# Fitting a minibinder to a transposase zinc-ribbon protein

The surface this binder covers is largely helical, with exposed aliphatic and aromatic side chains and polar residues nearby. It belongs to a transposase zinc-ribbon domain-containing protein from Moraxellaceae, and the 69-residue minibinder meets it with its second and third helices.

Target sequence: MPALATTHSLNDYLKLPISRYREQLRQGNAQSIEVSYTHRSKPYQYSIQLTKTSCNYGGNRYWWLCPKCYQRTSTLYCAGLYVCRHCIGANYGSQLQQPIDRIYSNLNALRERLGWQVGIIHGIGERPKGMHHSTYERLLVEYEQLTNKLIRTFY

Starting binder: MSEEEKRELEKIKKGEKILEKAEKAKKGSKEHKEALQELFNMLIELRIKYGPTEELKEFAKSFFKVLGQ

Computed backbone of the complex, before any changes:
Amino acid sequence: MPALATTHSLNDYLKLPISRYREQLRQGNAQSIEVSYTHRSKPYQYSIQLTKTSCNYGGNRYWWLCPKCYQRTSTLYCAGLYVCRHCIGANYGSQLQQPIDRIYSNLNALRERLGWQVGIIHGIGERPKGMHHSTYERLLVEYEQLTNKLIRTFY
Amino acid sequence: MSEEEKRELEKIKKGEKILEKAEKAKKGSKEHKEALQELFNMLIELRIKYGPTEELKEFAKSFFKVLGQ
């Protein structure tokens, strides 16, 4: 049985390195850069703030300020907004993998209590021997609620 | 269309063909179950990799409709 996809790479995201704007920034007049793009059929248009630091050799080095966490970074990654690598990891992996895994585990625990085969693809089973009808009906409602929670993770 | 959008759409189109085969297969058969399991694994992979998209949302609705039959 194939494992769930658990690995993502920064290479899987569109990148926006500050070096792409090196020529524009040499003019010395920018405090932000406006971006306009479509990502997953949603339009985005907004300004991304910059900061600069002094170089040892007398020039300035420009950095993005991450729109989400405001830390300096040289590269942003598109996950809807352009955000830093820290915000990619924290927002994407933590937010999604835990809820799906938890919901799926709870569904399987409930299936085991109902005497059903593990795995949602096996569908609704029958009332187990010795379980009161009112208890069974209550557990079916709980199963449906958990299933709806799982479905909503894809919205 | 971005490269990421193209890659996701390609996988969803492949998944739509698999879902059609699952609908035609006898409910409860090995073919039906294997197709549904493959599609569920694909849904998880795409959600993690590309986030919530309208294309994925619509495909997930179709998948869970077939699963609930």

All structures and outcomes here come from computation, and none from measurement. Each mutant carries replacements in the binder and is compared with its parent, the best design so far, called the incumbent.

## Around target F154

Q: Binder R47 touches target L96 and F154 and hydrogen-bonds to the backbone of target T153. Is R47L predicted to bind worse than the starting design?

A: Yes, far worse. No reliable pose emerges, plausibly because leucine has neither arginine's reach nor its hydrogen-bonding tip.

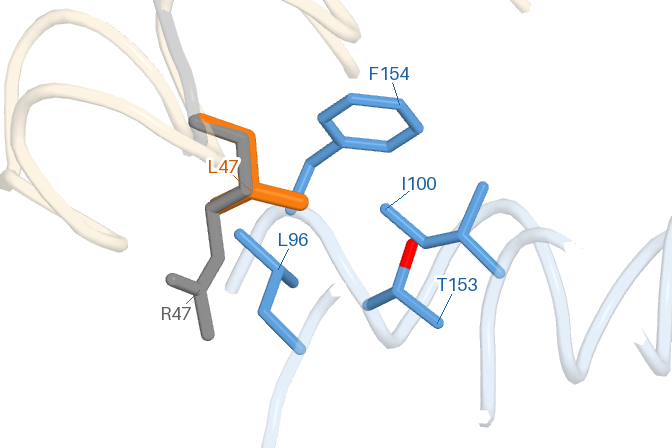
R47L overlaid on the earlier pose, with the old side chain gray, the new one orange and target L96, I100, T153 and F154 blue. Throughout, dashed lines are the polar contacts of just the one model drawn; some don't hold up in repeat predictions, and the text doesn't count them.

Q: Binder A60, on helix 3, sits against target F154. Does A60L improve predicted affinity?

A: No, it drops sharply, and the binder cannot be placed with confidence. There is probably too little room for leucine.

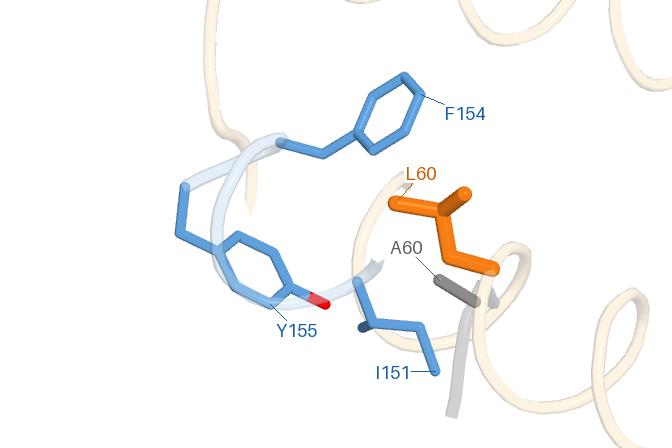
A60L beside target I151, F154 and Y155.

Q: Binder I44 touches target I100 and F154, while P52, in a binder loop, grazes target F154 and Y155. Does I44K with P52K improve on the incumbent?

A: Yes, predicted binding improves, and both replacements carry forward. In a shifted pose, K44 keeps its neighbors and adds a salt bridge to target D101. K52 rests against target F154 and Y155 and hydrogen-bonds to the R152 backbone. Either new polar link could help, but their effects are not separated.

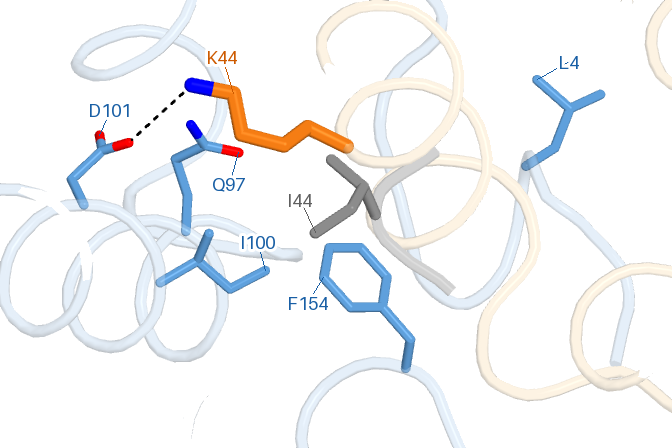
I44K among target L4, Q97, I100, D101 and F154.

Q: R47A trims the binder side chain that reaches target L96, T153 and F154. Does it at least match the incumbent?

A: No, its predicted binding falls far short, with no dependable pose. Alanine presumably gives up both the packing and the hydrogen bond.

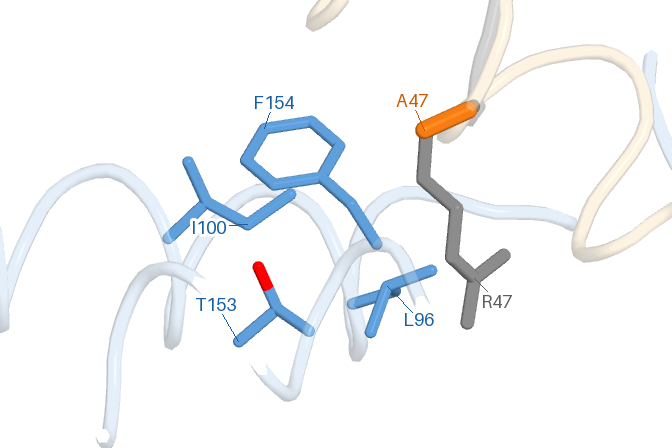
R47A overlaid on the earlier pose, near target L96, I100, T153 and F154.

## The target's C-terminal residues

Q: Binder Y50 has no steady target contact, and binder K61 lies against target Y155. Is Y50F with K61R predicted to bind worse?

A: Yes, far worse. F50 still lacks a steady partner and R61 still meets Y155, but the pose shifts and helix 2 loses contacts with target L96 and Q97. Neither replacement can be blamed alone.

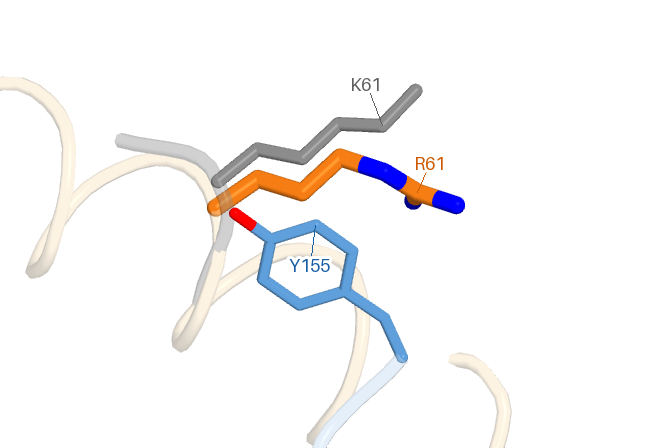
K61R beside target Y155.

Q: Does R47Y, replacing the binder arginine bonded to the target T153 backbone, improve predicted affinity?

A: No, it drops. In a shifted pose, Y47 touches target L96, I100, T153 and F154 but lacks the hydrogen bond. Its large ring may preserve packing that leucine and alanine cannot, softening the loss.

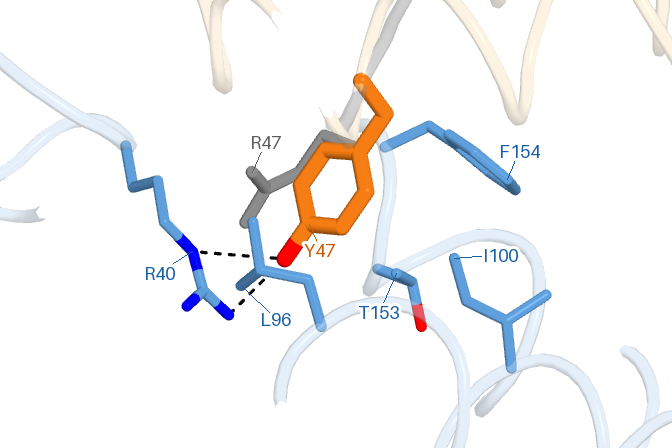
R47Y near target R40, L96, I100, T153 and F154, with the old binder overlaid on the new pose.

Q: Binder K57 leans on target Y155. Does K57L improve on the incumbent?

A: No, predicted binding declines steeply. L57 still touches Y155, while binder K52 loses target F154. These modest changes do not explain so large a fall.

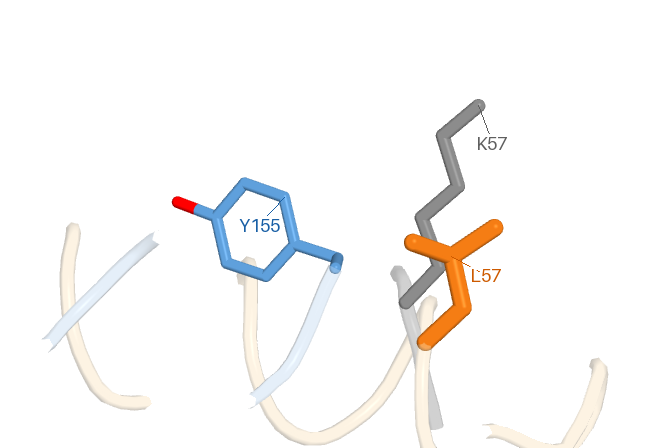
K57L beside target Y155.

## The nonpolar face around target I100, Y104 and I121

Q: Binder K44 touches target I100 and F154 and pairs with D101. Does K44M at least match the incumbent?

A: Yes, it surpasses it in predicted binding and becomes the incumbent. M44 gives up the salt bridge and lies against target I100 and Y104. The pose shifts, bringing binder Q37 to target I121, and binder L56 and A60 to target F154. A flexible, nonpolar chain seems to suit this spot better than a charged one.

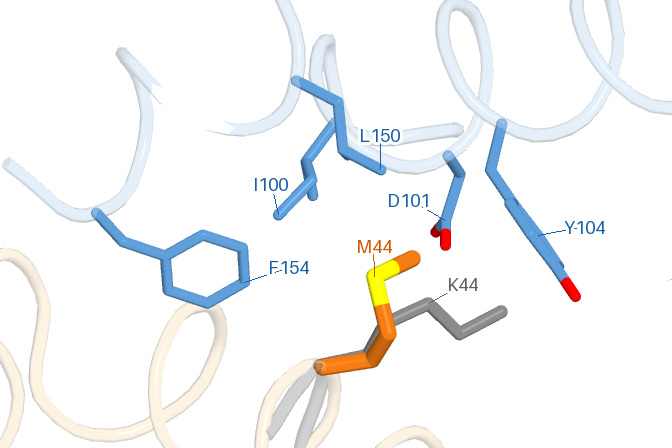
K44M among target I100, D101, Y104, L150 and F154, with the old binder overlaid on the new pose.

Q: Binder K61 contacts target Y155, and binder F63 just brushes target I121. Is K61H with F63I predicted to bind worse?

A: Yes, far worse, with no trustworthy pose. Histidine may fit Y155 poorly, or losing the phenyl ring may unsettle the binder itself; the pair leaves this open.

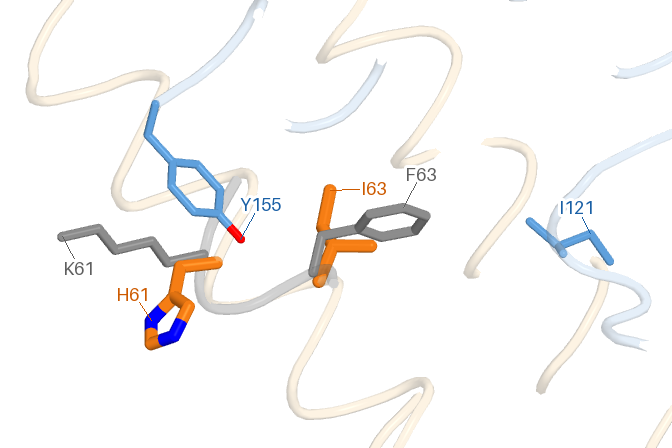
K61H and F63I overlaid on the earlier pose, near target I121 and Y155.

Q: Binder L43 nestles against target F154. Does L43W improve predicted affinity?

A: No, it drops sharply, and the binder's placement becomes uncertain. As at position 60, extra bulk probably crowds the target's ring.

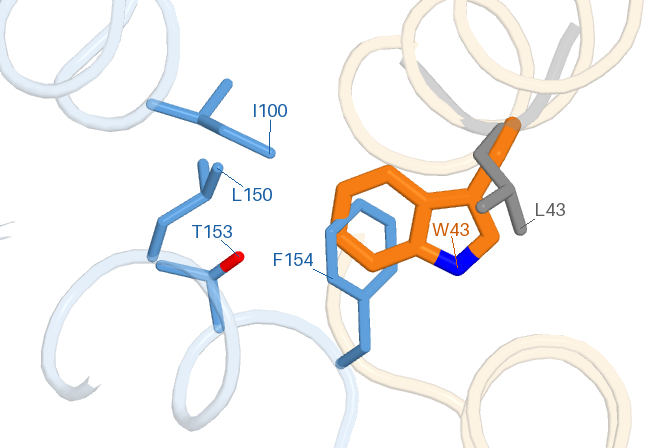
L43W overlaid on the earlier pose, near target I100, L150, T153 and F154.

Q: Binder F40 spans target Y104, I120 and L150, and binder K57 meets target Y155. Does F40L with K57R improve on the incumbent?

A: No, predicted binding declines. L40 trades target L150 for I121, and R57 keeps Y155. The pose shifts, costing binder K52 its hydrogen bond to the target backbone. A smaller residue at 40 may fill the space less well, though K57R could contribute.

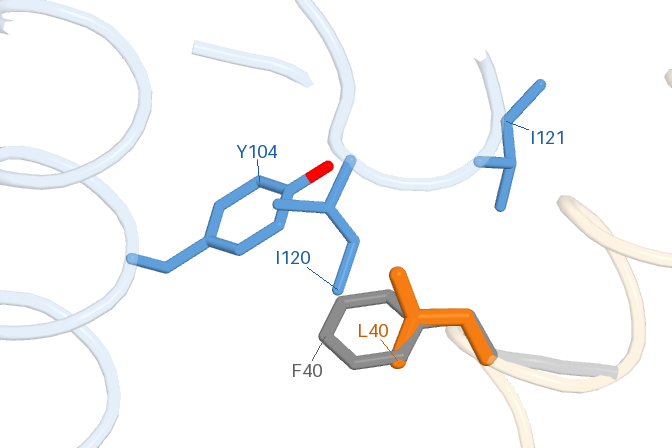
F40L near target Y104, I120 and I121, with the old binder overlaid on the new pose.

Q: Binder M44 covers target I100 and Y104. Does M44N at least match the incumbent?

A: No, its predicted binding falls far short. The binder moves, and N44 only skims target Y70 and F154. Short, polar asparagine likely lacks the nonpolar surface that isoleucine, lysine and methionine all offer target I100.

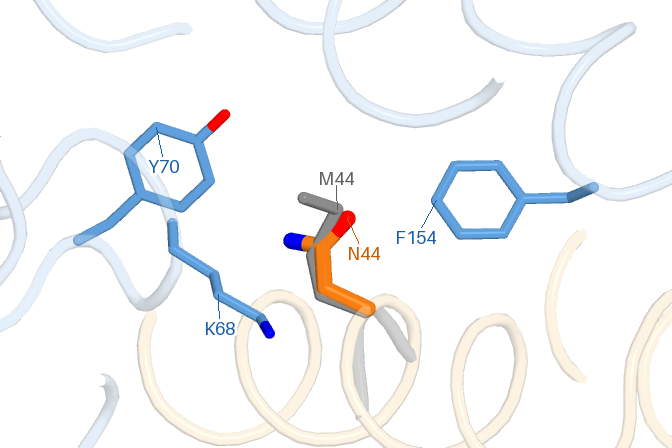
M44N near target K68, Y70 and F154, with the old binder overlaid on the new pose.

Q: F40V removes the binder ring lying across target Y104, I120 and L150. Is it predicted to bind worse?

A: Yes, far worse, and no convincing pose appears. Valine is probably too short to bridge these residues.

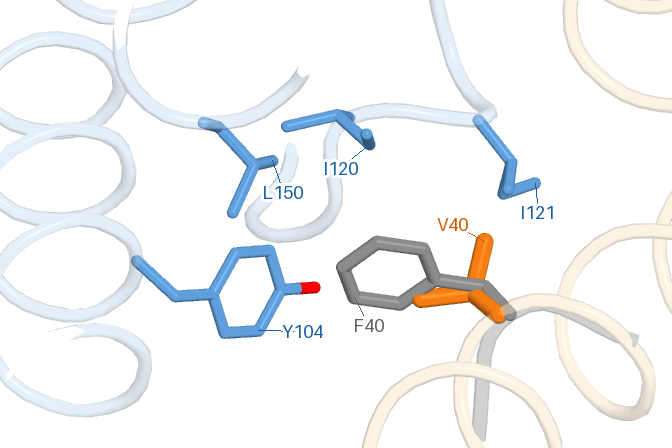
F40V overlaid on the earlier pose, near target Y104, I120, I121 and L150.

Q: Binder F63 makes only glancing contact with target I121. Does F63K improve predicted affinity?

A: No, it plunges, leaving no reliable pose. That faint contact hardly explains the result; perhaps the ring supports the binder's own fold.

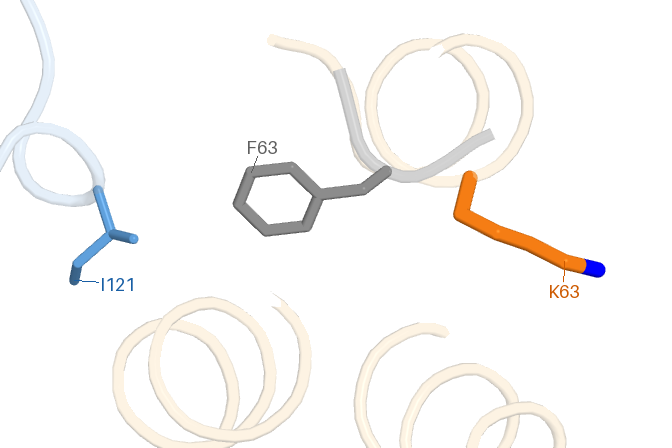
F63K overlaid on the earlier pose, near target I121.

Q: Binder F64 presses against target I151 and F154. Does F64Y improve on the incumbent?

A: No, predicted binding declines greatly. Y64 meets target I120, L150 and I151 in a shifted pose. Binder L43 leaves target F154, binder M44 leaves target Y104, and the hydrogen bond from binder R47 moves along the target backbone from T153 to F154. The added hydroxyl may be hard to bury among nonpolar neighbors.

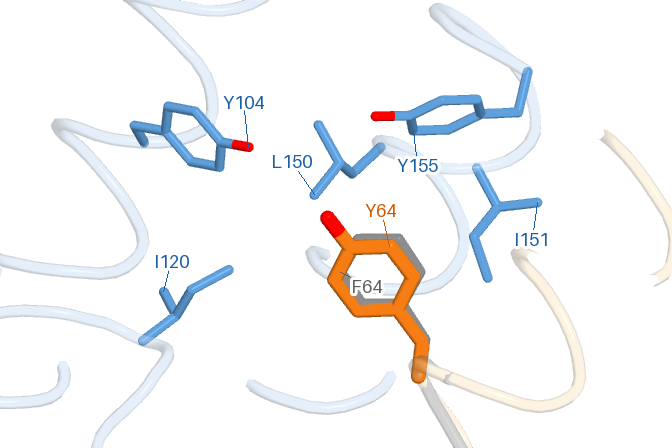
F64Y near target Y104, I120, L150, I151 and Y155, with the old binder overlaid on the new pose.

## The edge at target Q98

Q: Binder I48 now touches target Q98 and I100. Does I48K at least match the incumbent?

A: Yes, it surpasses it in predicted binding and is kept. K48 retains both neighbors and adds a salt bridge to target D101, although binder K52 loses its hydrogen bond to the target R152 backbone. The likely benefit is a division of labor: position 48 supplies the charge once carried at 44, while M44 keeps its nonpolar packing.

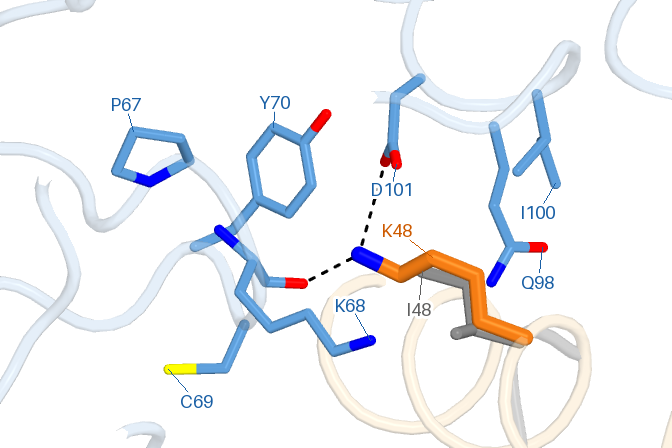
I48K near target P67, K68, C69, Y70, Q98, I100 and D101, with the old binder overlaid on the new pose.

## The whole interface

The best design carries I44M, I48K and P52K, and is predicted to bind far better than the start.

Final binder: MSEEEKRELEKIKKGEKILEKAEKAKKGSKEHKEALQELFNMLMELRKKYGKTEELKEFAKSFFKVLGQ

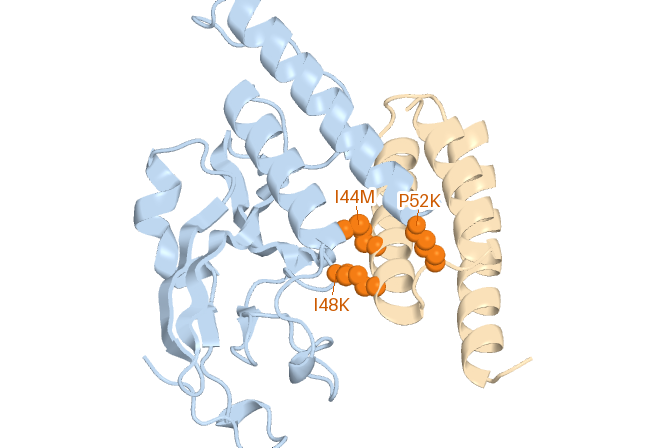
The final complex, with the target pale blue, the binder pale orange and side chains that differ from the start as orange spheres.

The predictions favor a closely fitted nonpolar center. Binder F40 spans target Y104, I120 and L150, binder M44 covers target I100 and Y104, and binder L43, A60 and F64 surround target F154. Around this center they favor long, positive side chains on the binder: R47 for the target T153 backbone, K48 for target D101 and K57 beside target Y155. Binder K52 and K61 also flank that tyrosine, though their support comes only from paired replacements.

The predictions argue against extra bulk at binder positions 43 and 60, a small residue at 40, a short polar one at 44, leucine at 57 and a hydroxyl at 64. They also favor leaving binder R47 and F63 alone, even though F63 scarcely meets the target.